Designing an antibody Fv against a halobacterial plasmid stabilization protein

This site on the plasmid stabilization protein from Halobacteria is built largely of loops, where small hydrophobic patches sit among polar side chains, charges and exposed backbone. An antibody has to cover the nonpolar surface without stranding the polar groups beside it. All effects on binding are inferred from computed structures of the complex, and nothing here is measured.

Target sequence: MNRSRTTRRVLLAGGAAAFGAAIAGCTGDSDSGSGSGSGDDNAVMAGTRNQPTAFVPEELEVSAGTTVTWEWGTDNHNIHVQNQPEGADWPGESEVFNEGHEYSYTFEIPGTYEYICQPHASRGMAGAIVVEE

Starting Fv: VH: DVQLQESGPSLVKPSQTLSLTCSVTGDSISNEFWSWIRKFPGNRLEYMGFVGYRGRTAYNPSLKSRISITRDTSKNQYYLDLNSVTTEDTATYYCANNYGEYWGQGTLVTVSA VL: DIVLTQSPATLSVTPGNSVSLSCRASQSVMNNLHWYQQKSHESPRLLIKYATTLVSGIPSRFSGSGSGTDFTLSINSVETEDFGMYFCQQDWGFDITFGGGTKLEIK

Backbone model:
């Protein structure tokens, strides 16, 4: 008899809340509660071994003028911009790439930039960059 | 084993709010995305929307002004509210996980004056 | 919205023969296309996920192919239990939609 597979779900921001709160306060079902998977302050993983359909960290806070780097740790991800401050023109990384891809962008305009991975959005793969002055 | 069950009224008057509950047993709703889908007479399926982690939602644009999907993790339930219904909202309503692995049995809701 | 167009609307087949059902997307959904069966008085049942992956417990006579905008569900040697409605569904981003369905009926 097969036991039900236990699938860990990435916790994501709620409706009115942006994409950020899931990382900080995960209740007992989250094994991702040990620190950021990133050693760099301004880096986001697009998928990791333990969270293959998540941006890690889900929310990243940076100062205006900061370059953020995304590194693909797993396959089949893009960065599709959902929302950004007026006047910003962040294109994201609209094409789908696999493990080993890197993408960087320098955020100048303060505000919240929300994005998804289109292949995995319905499975919760979304993130935010919060740019402070 | 995961089971879903819809509950709510089978008859709603036009202009009122249709409210349905999906009760989930066999797993916690906290860590997954949960959907409402309806089937109209004539076998057309319409994806209505989902609620997921932290109450994050996405809705069918044709319903966006009238739909609300919420959840209560302490009761292991999630809900559909559809405002200002018309006879065109008569359908069988299903709850399901967003991956389509688990479905409720469906509940027919008739909107009639 | 990403529109999924299924054809034909109705497909009549004698049990034992093979069929193919078409789903076309109005824009690329890569492999984010899934197939469901719905028999009379039952809930939908997921058959194929991600265009080609057969769901556990589904008979191997079902298979899926395609990517991007053009997708096919194939049933090799249709059995009497296979008659009913078939729907494609895409989940590219948050724009989740179903096709109009193909009715598979006995000839």

Residues are numbered sequentially along each chain, not by an antibody scheme. In the starting model, the light-chain CDR3 lies along target I116, Q118, P119 and A121, while heavy-chain F33, N98 and Y99 meet the target stretch from S122 to G124. Each trial builds on the reference, the best design so far, and is compared with it.

With heavy-chain R54I and light-chain N32I/W92N, predicted affinity sinks far below the reference. The variant has no reliable pose. Previously, R54 only grazed the target, including F19 and E58, N32 hydrogen-bonded to the backbone of target P119, and W92 packed against target Q118 and P119. The replacements remove a charge, a hydrogen-bonding amide and a broad ring together, so the blame cannot be assigned to any one.

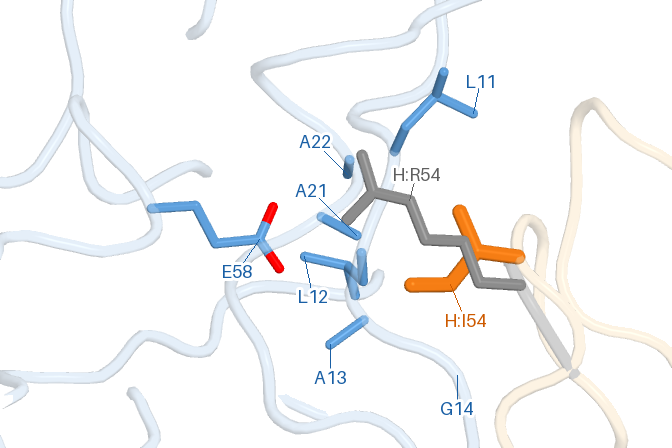
Heavy-chain R54I near target A21, A22 and E58, with the old side chain gray, the new one orange and target residues blue. Here and below, any dashes link polar atoms that lie close in one sampled model; the description keeps to bonds found in a majority of the models.

Following heavy-chain Y53N/Y99G, the modelled complex shows essentially unchanged binding. Position 53 in CDR2 has no stable contact with either side chain. Y99 in CDR3 both packs against and hydrogen-bonds to target R123, and glycine gives up these contacts. The pose shifts, which may compensate, and the reference stands.

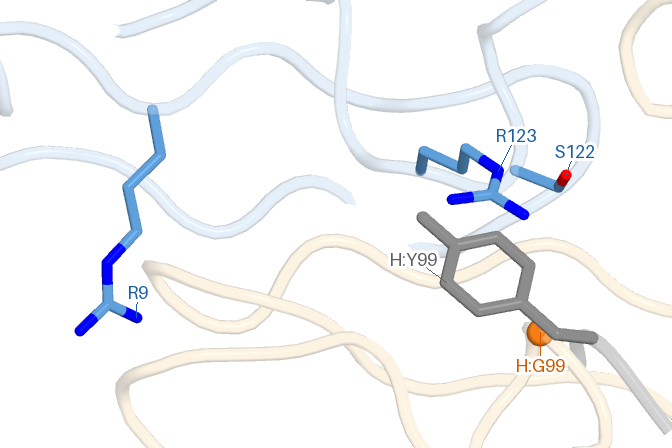
Heavy-chain Y99G with target R9, S122 and R123.

Heavy-chain Y99N is predicted to have little effect on binding. The shorter asparagine only brushes target R123, and in the shifted pose light-chain Y50 also loses its hydrogen bond to that arginine. These bonds seem to be worth little, perhaps because water can satisfy the arginine about as well.

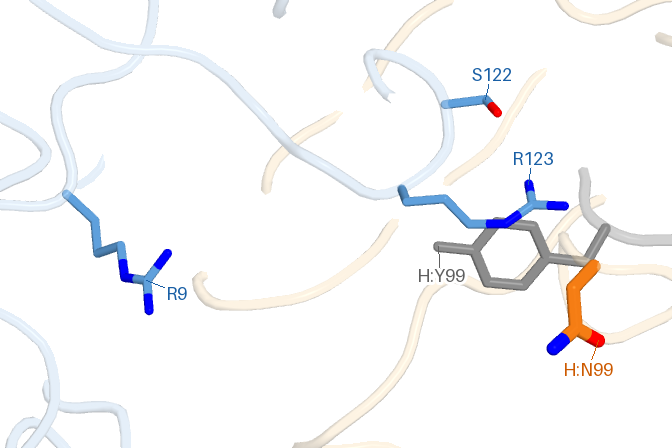
Heavy-chain Y99N with target R9, S122 and R123.

With light-chain W92L applied, binding is expected to be sharply reduced. Tryptophan lays a flat face against target Q118 and P119, whereas the leucine variant finds no dependable pose. Leucine is still hydrophobic, so the size and shape of the ring probably matter, as they often do against proline. This loss alone could account for the first trial.

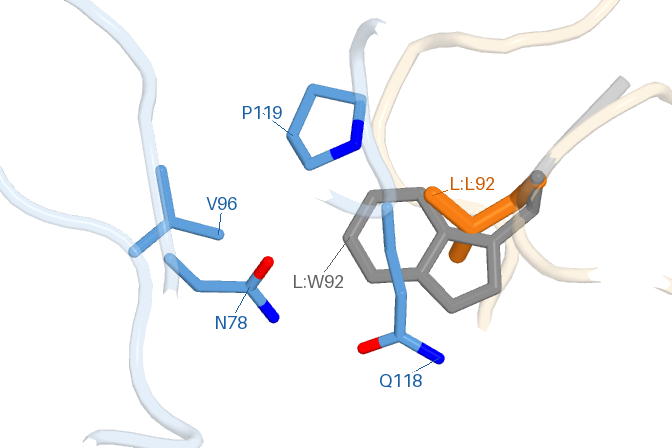
Light-chain W92L with target N78, V96, Q118 and P119.

In the presence of heavy-chain Y53R, predicted binding appears unaffected. The pose moves, but arginine finds no lasting partner on the target, just as tyrosine finds none. The added positive charge brings no evident benefit.

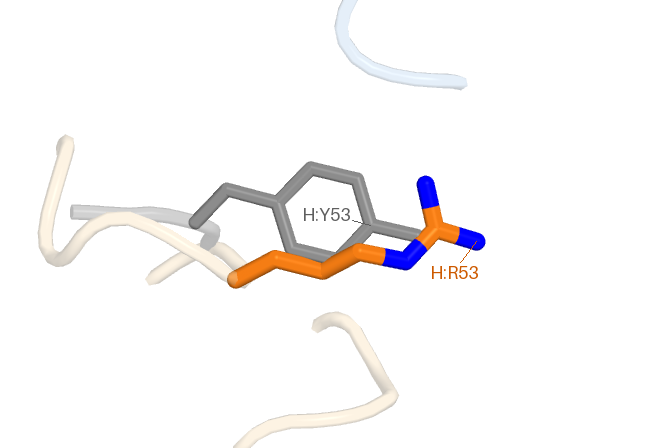
Heavy-chain Y53R, with no target residue close enough to draw.

The model suggests that light-chain G93S severely hinders recognition of the target. G93 makes a backbone-to-backbone hydrogen bond with target Q118, and with serine the complex cannot be placed with confidence. Serine has the same backbone groups, so the likely problem is that a side chain crowds this close approach or disfavors a loop conformation open to glycine.

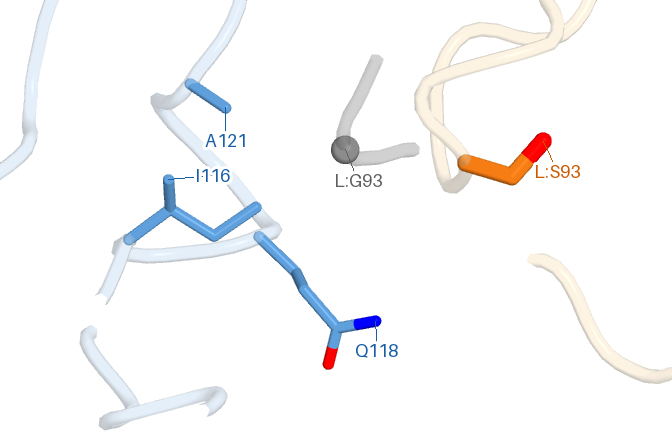
Light-chain G93S with target I116, Q118 and A121.

The heavy-chain Y53N variant's predicted affinity stays about level with the reference. Separated from Y99G, the replacement again shifts the pose without making a stable contact. This suggests that the earlier pair was not hiding a large gain and a matching loss.

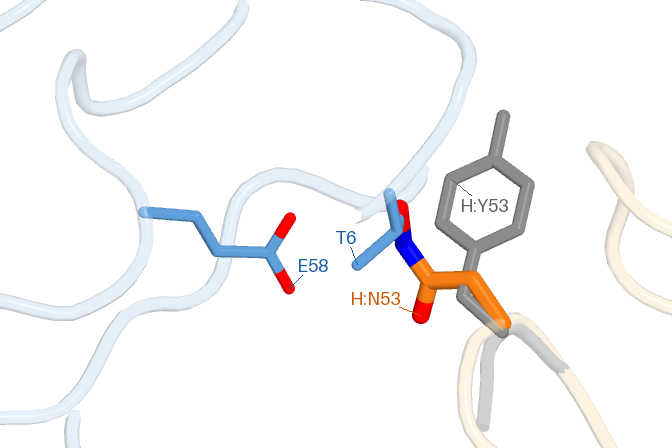
Heavy-chain Y53N with target T6 and E58.

Following heavy-chain F33Y and light-chain M30L/F94L, the modelled complex shows improved binding. Each new residue keeps its predecessor's partners: Y33 in heavy-chain CDR1 packs against target R123 and G124, L30 in light-chain CDR1 against V96, and L94 against I116 and A121. The pose adjusts, and light-chain W92 now reaches target V96 too. These conservative replacements may let the surfaces settle together better, though none can be credited individually. All three carry forward in the new reference.

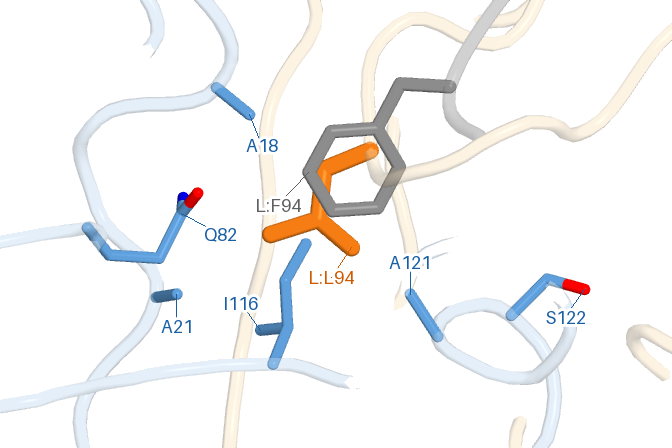
Light-chain F94L with target I116, A121 and S122.

Heavy-chain Y33W with light-chain D91Y/W92A greatly weakens predicted binding. No credible pose remains. Alanine strips away the ring that covered target V96, Q118 and P119, which may suffice given the W92L result. Bulkier rings also replace Y33, beside target R123 and G124, and D91, which hydrogen-bonded to target S122, but their separate effects are unknown.

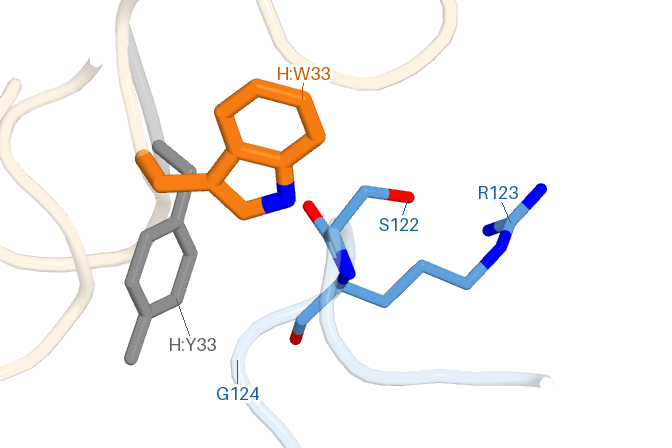
Heavy-chain Y33W with target S122, R123 and G124.

With heavy-chain Y33D and light-chain L30F/G93E applied, binding is expected to fall steeply. The model yields no trustworthy arrangement of the complex. Aspartate removes the ring against target R123 and G124, phenylalanine adds bulk at V96, and glutamate puts a side chain where the backbones met at Q118. Since even serine is poorly tolerated at light-chain 93, G93E is a plausible cause, though it is not isolated.

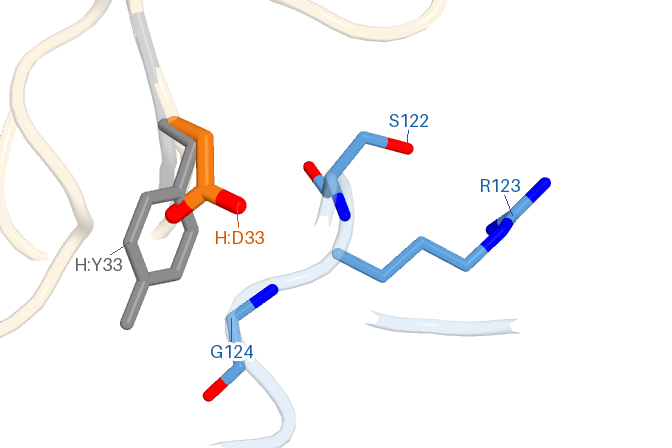
Heavy-chain Y33D with target S122, R123 and G124.

In the presence of heavy-chain Y99N, now on the updated reference, computed binding again appears unaffected. The tyrosine's packing and hydrogen bond with target R123 disappear, and heavy-chain Y33 also slips off that arginine as the pose moves. In both backgrounds, close contact with R123 looks dispensable.

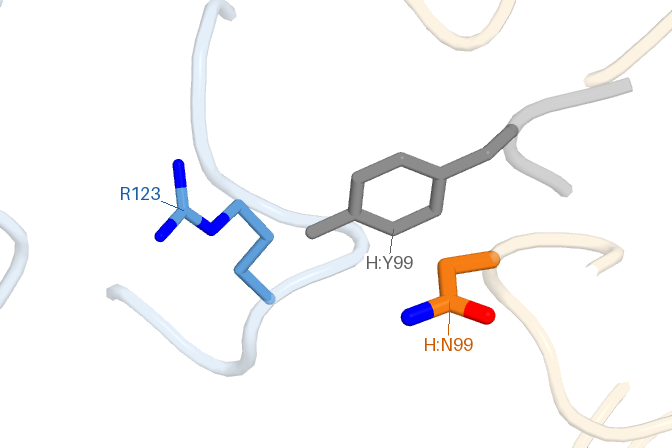
Heavy-chain Y99N with target R123.

The model suggests that heavy-chain E32G hinders recognition of the target. Neither residue at this CDR1 position holds a steady contact, so the contacts do not explain the loss. The pose shifts, and glycine may loosen the loop that presents neighboring Y33.

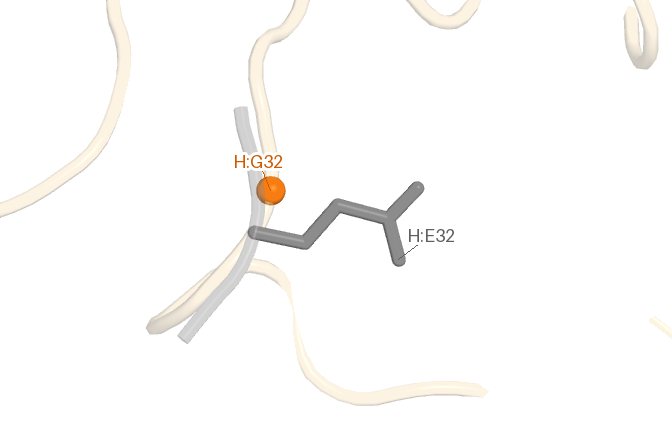
Heavy-chain E32G, with no target residue close enough to draw.

The light-chain L94M variant's predicted affinity drops below the reference. Leucine spans target I116 and A121, while methionine keeps only A121. The pose also moves, breaking a salt bridge that the reference makes between heavy-chain R54 and target E58. A flexible, unbranched chain seems to fill this patch less well.

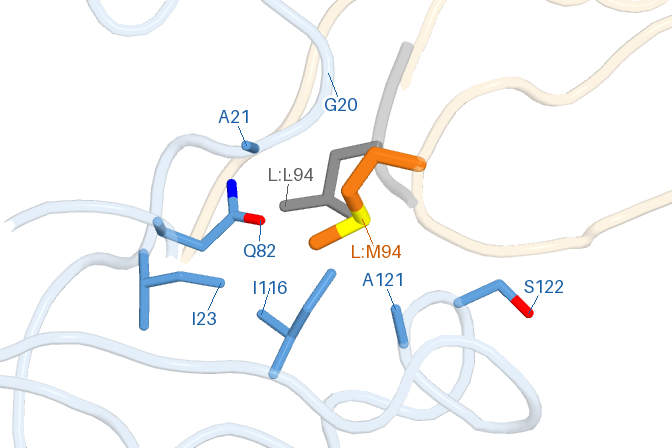
Light-chain L94M with target I116, A121 and S122.

Following heavy-chain T57S and light-chain L94Q, the modelled complex shows badly impaired binding. Position 57 in heavy-chain CDR2 loses its backbone hydrogen bond to the backbone of target A22, and Q94 retains target I116 but lets go of A121. A new hydrogen bond from heavy-chain Y33 to the target R123 backbone does not make up the difference. A polar amide probably suits the hydrophobic patch poorly, although T57S may share the blame.

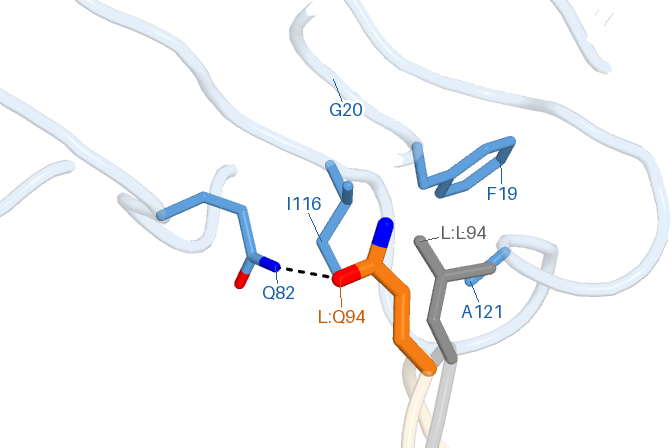
Light-chain L94Q with target F19, I116 and A121.

Heavy-chain Y53D is predicted to improve binding. Like tyrosine, aspartate makes no persistent contact, so no direct interaction explains the gain. The pose shifts, as it also did with the neutral outcomes for asparagine and arginine. The negative charge might influence the loop carrying heavy-chain R54 and R56, but that is conjecture. Y53D joins the reference.

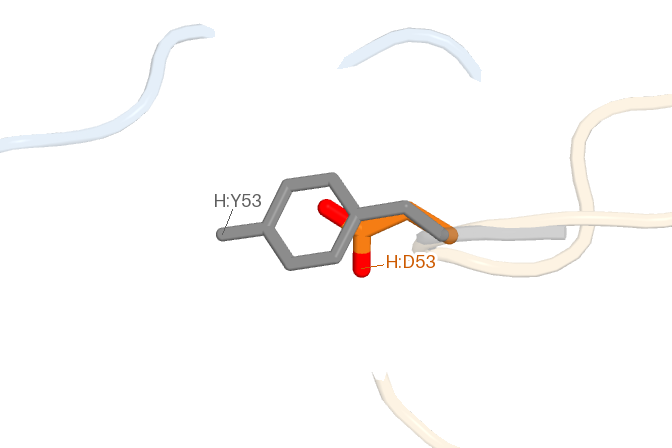
Heavy-chain Y53D, with no target residue close enough to draw.

With light-chain Y50M/I96L applied, binding is expected to be enhanced. Y50 in CDR2 by now only skims target R123, and methionine instead skims N76. In CDR3, L96 packs against target S122, which isoleucine scarcely reached. As the pose shifts, light-chain L94 gains target F19 and light-chain D91 loses its hydrogen bond to S122. Better packing plausibly outweighs that bond, though the two replacements are not separated. Both are kept.

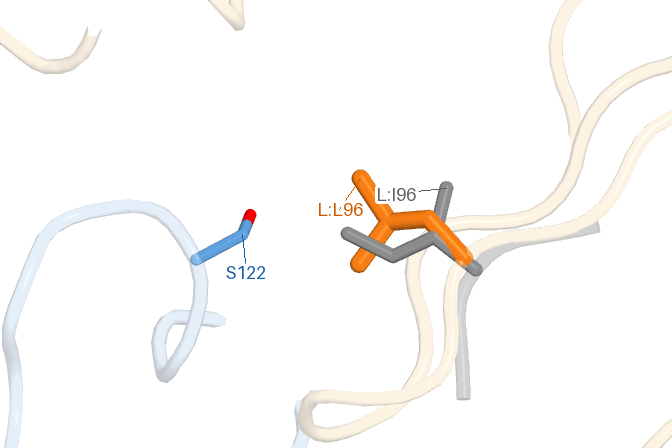
Light-chain I96L with target S122.

The best design overall carries heavy-chain F33Y/Y53D and light-chain M30L/Y50M/F94L/I96L. Its interface is modelled with confidence, and its predicted binding is far better than that of the start.

Final Fv: VH: DVQLQESGPSLVKPSQTLSLTCSVTGDSISNEYWSWIRKFPGNRLEYMGFVGDRGRTAYNPSLKSRISITRDTSKNQYYLDLNSVTTEDTATYYCANNYGEYWGQGTLVTVSA VL: DIVLTQSPATLSVTPGNSVSLSCRASQSVLNNLHWYQQKSHESPRLLIKMATTLVSGIPSRFSGSGSGTDFTLSINSVETEDFGMYFCQQDWGLDLTFGGGTKLEIK

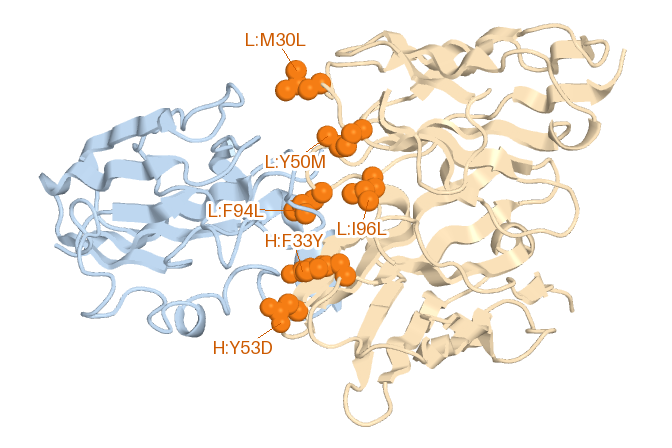
The final complex, with the target pale blue, the binder pale orange and side chains that differ from the start as orange spheres.

The predictions favor, above all, a closely fitted light-chain CDR3: tryptophan at 92 over target V96, Q118 and P119, glycine at 93 against the Q118 backbone, and leucine at 94 on F19, I116 and A121. Around this core, the favored design uses light-chain leucines at 30 and 96 to pack against target V96 and S122, and light-chain N32 to bond with the P119 backbone. On the heavy chain, Y33 covers target R123 and G124, F50 and N98 meet S122, and R54 and R56 form salt bridges with E58. None of these surrounding positions is tested alone.

Heavy-chain 99 tolerates smaller residues, while aspartate at heavy-chain 53 is favored despite lacking a steady contact. The predictions argue against shrinking light-chain W92, adding a side chain at light-chain 93, using methionine or probably a polar residue at light-chain 94, and putting glycine at heavy-chain 32. Overall, they favor well-shaped nonpolar packing over preserving every side-chain hydrogen bond to target S122 and R123.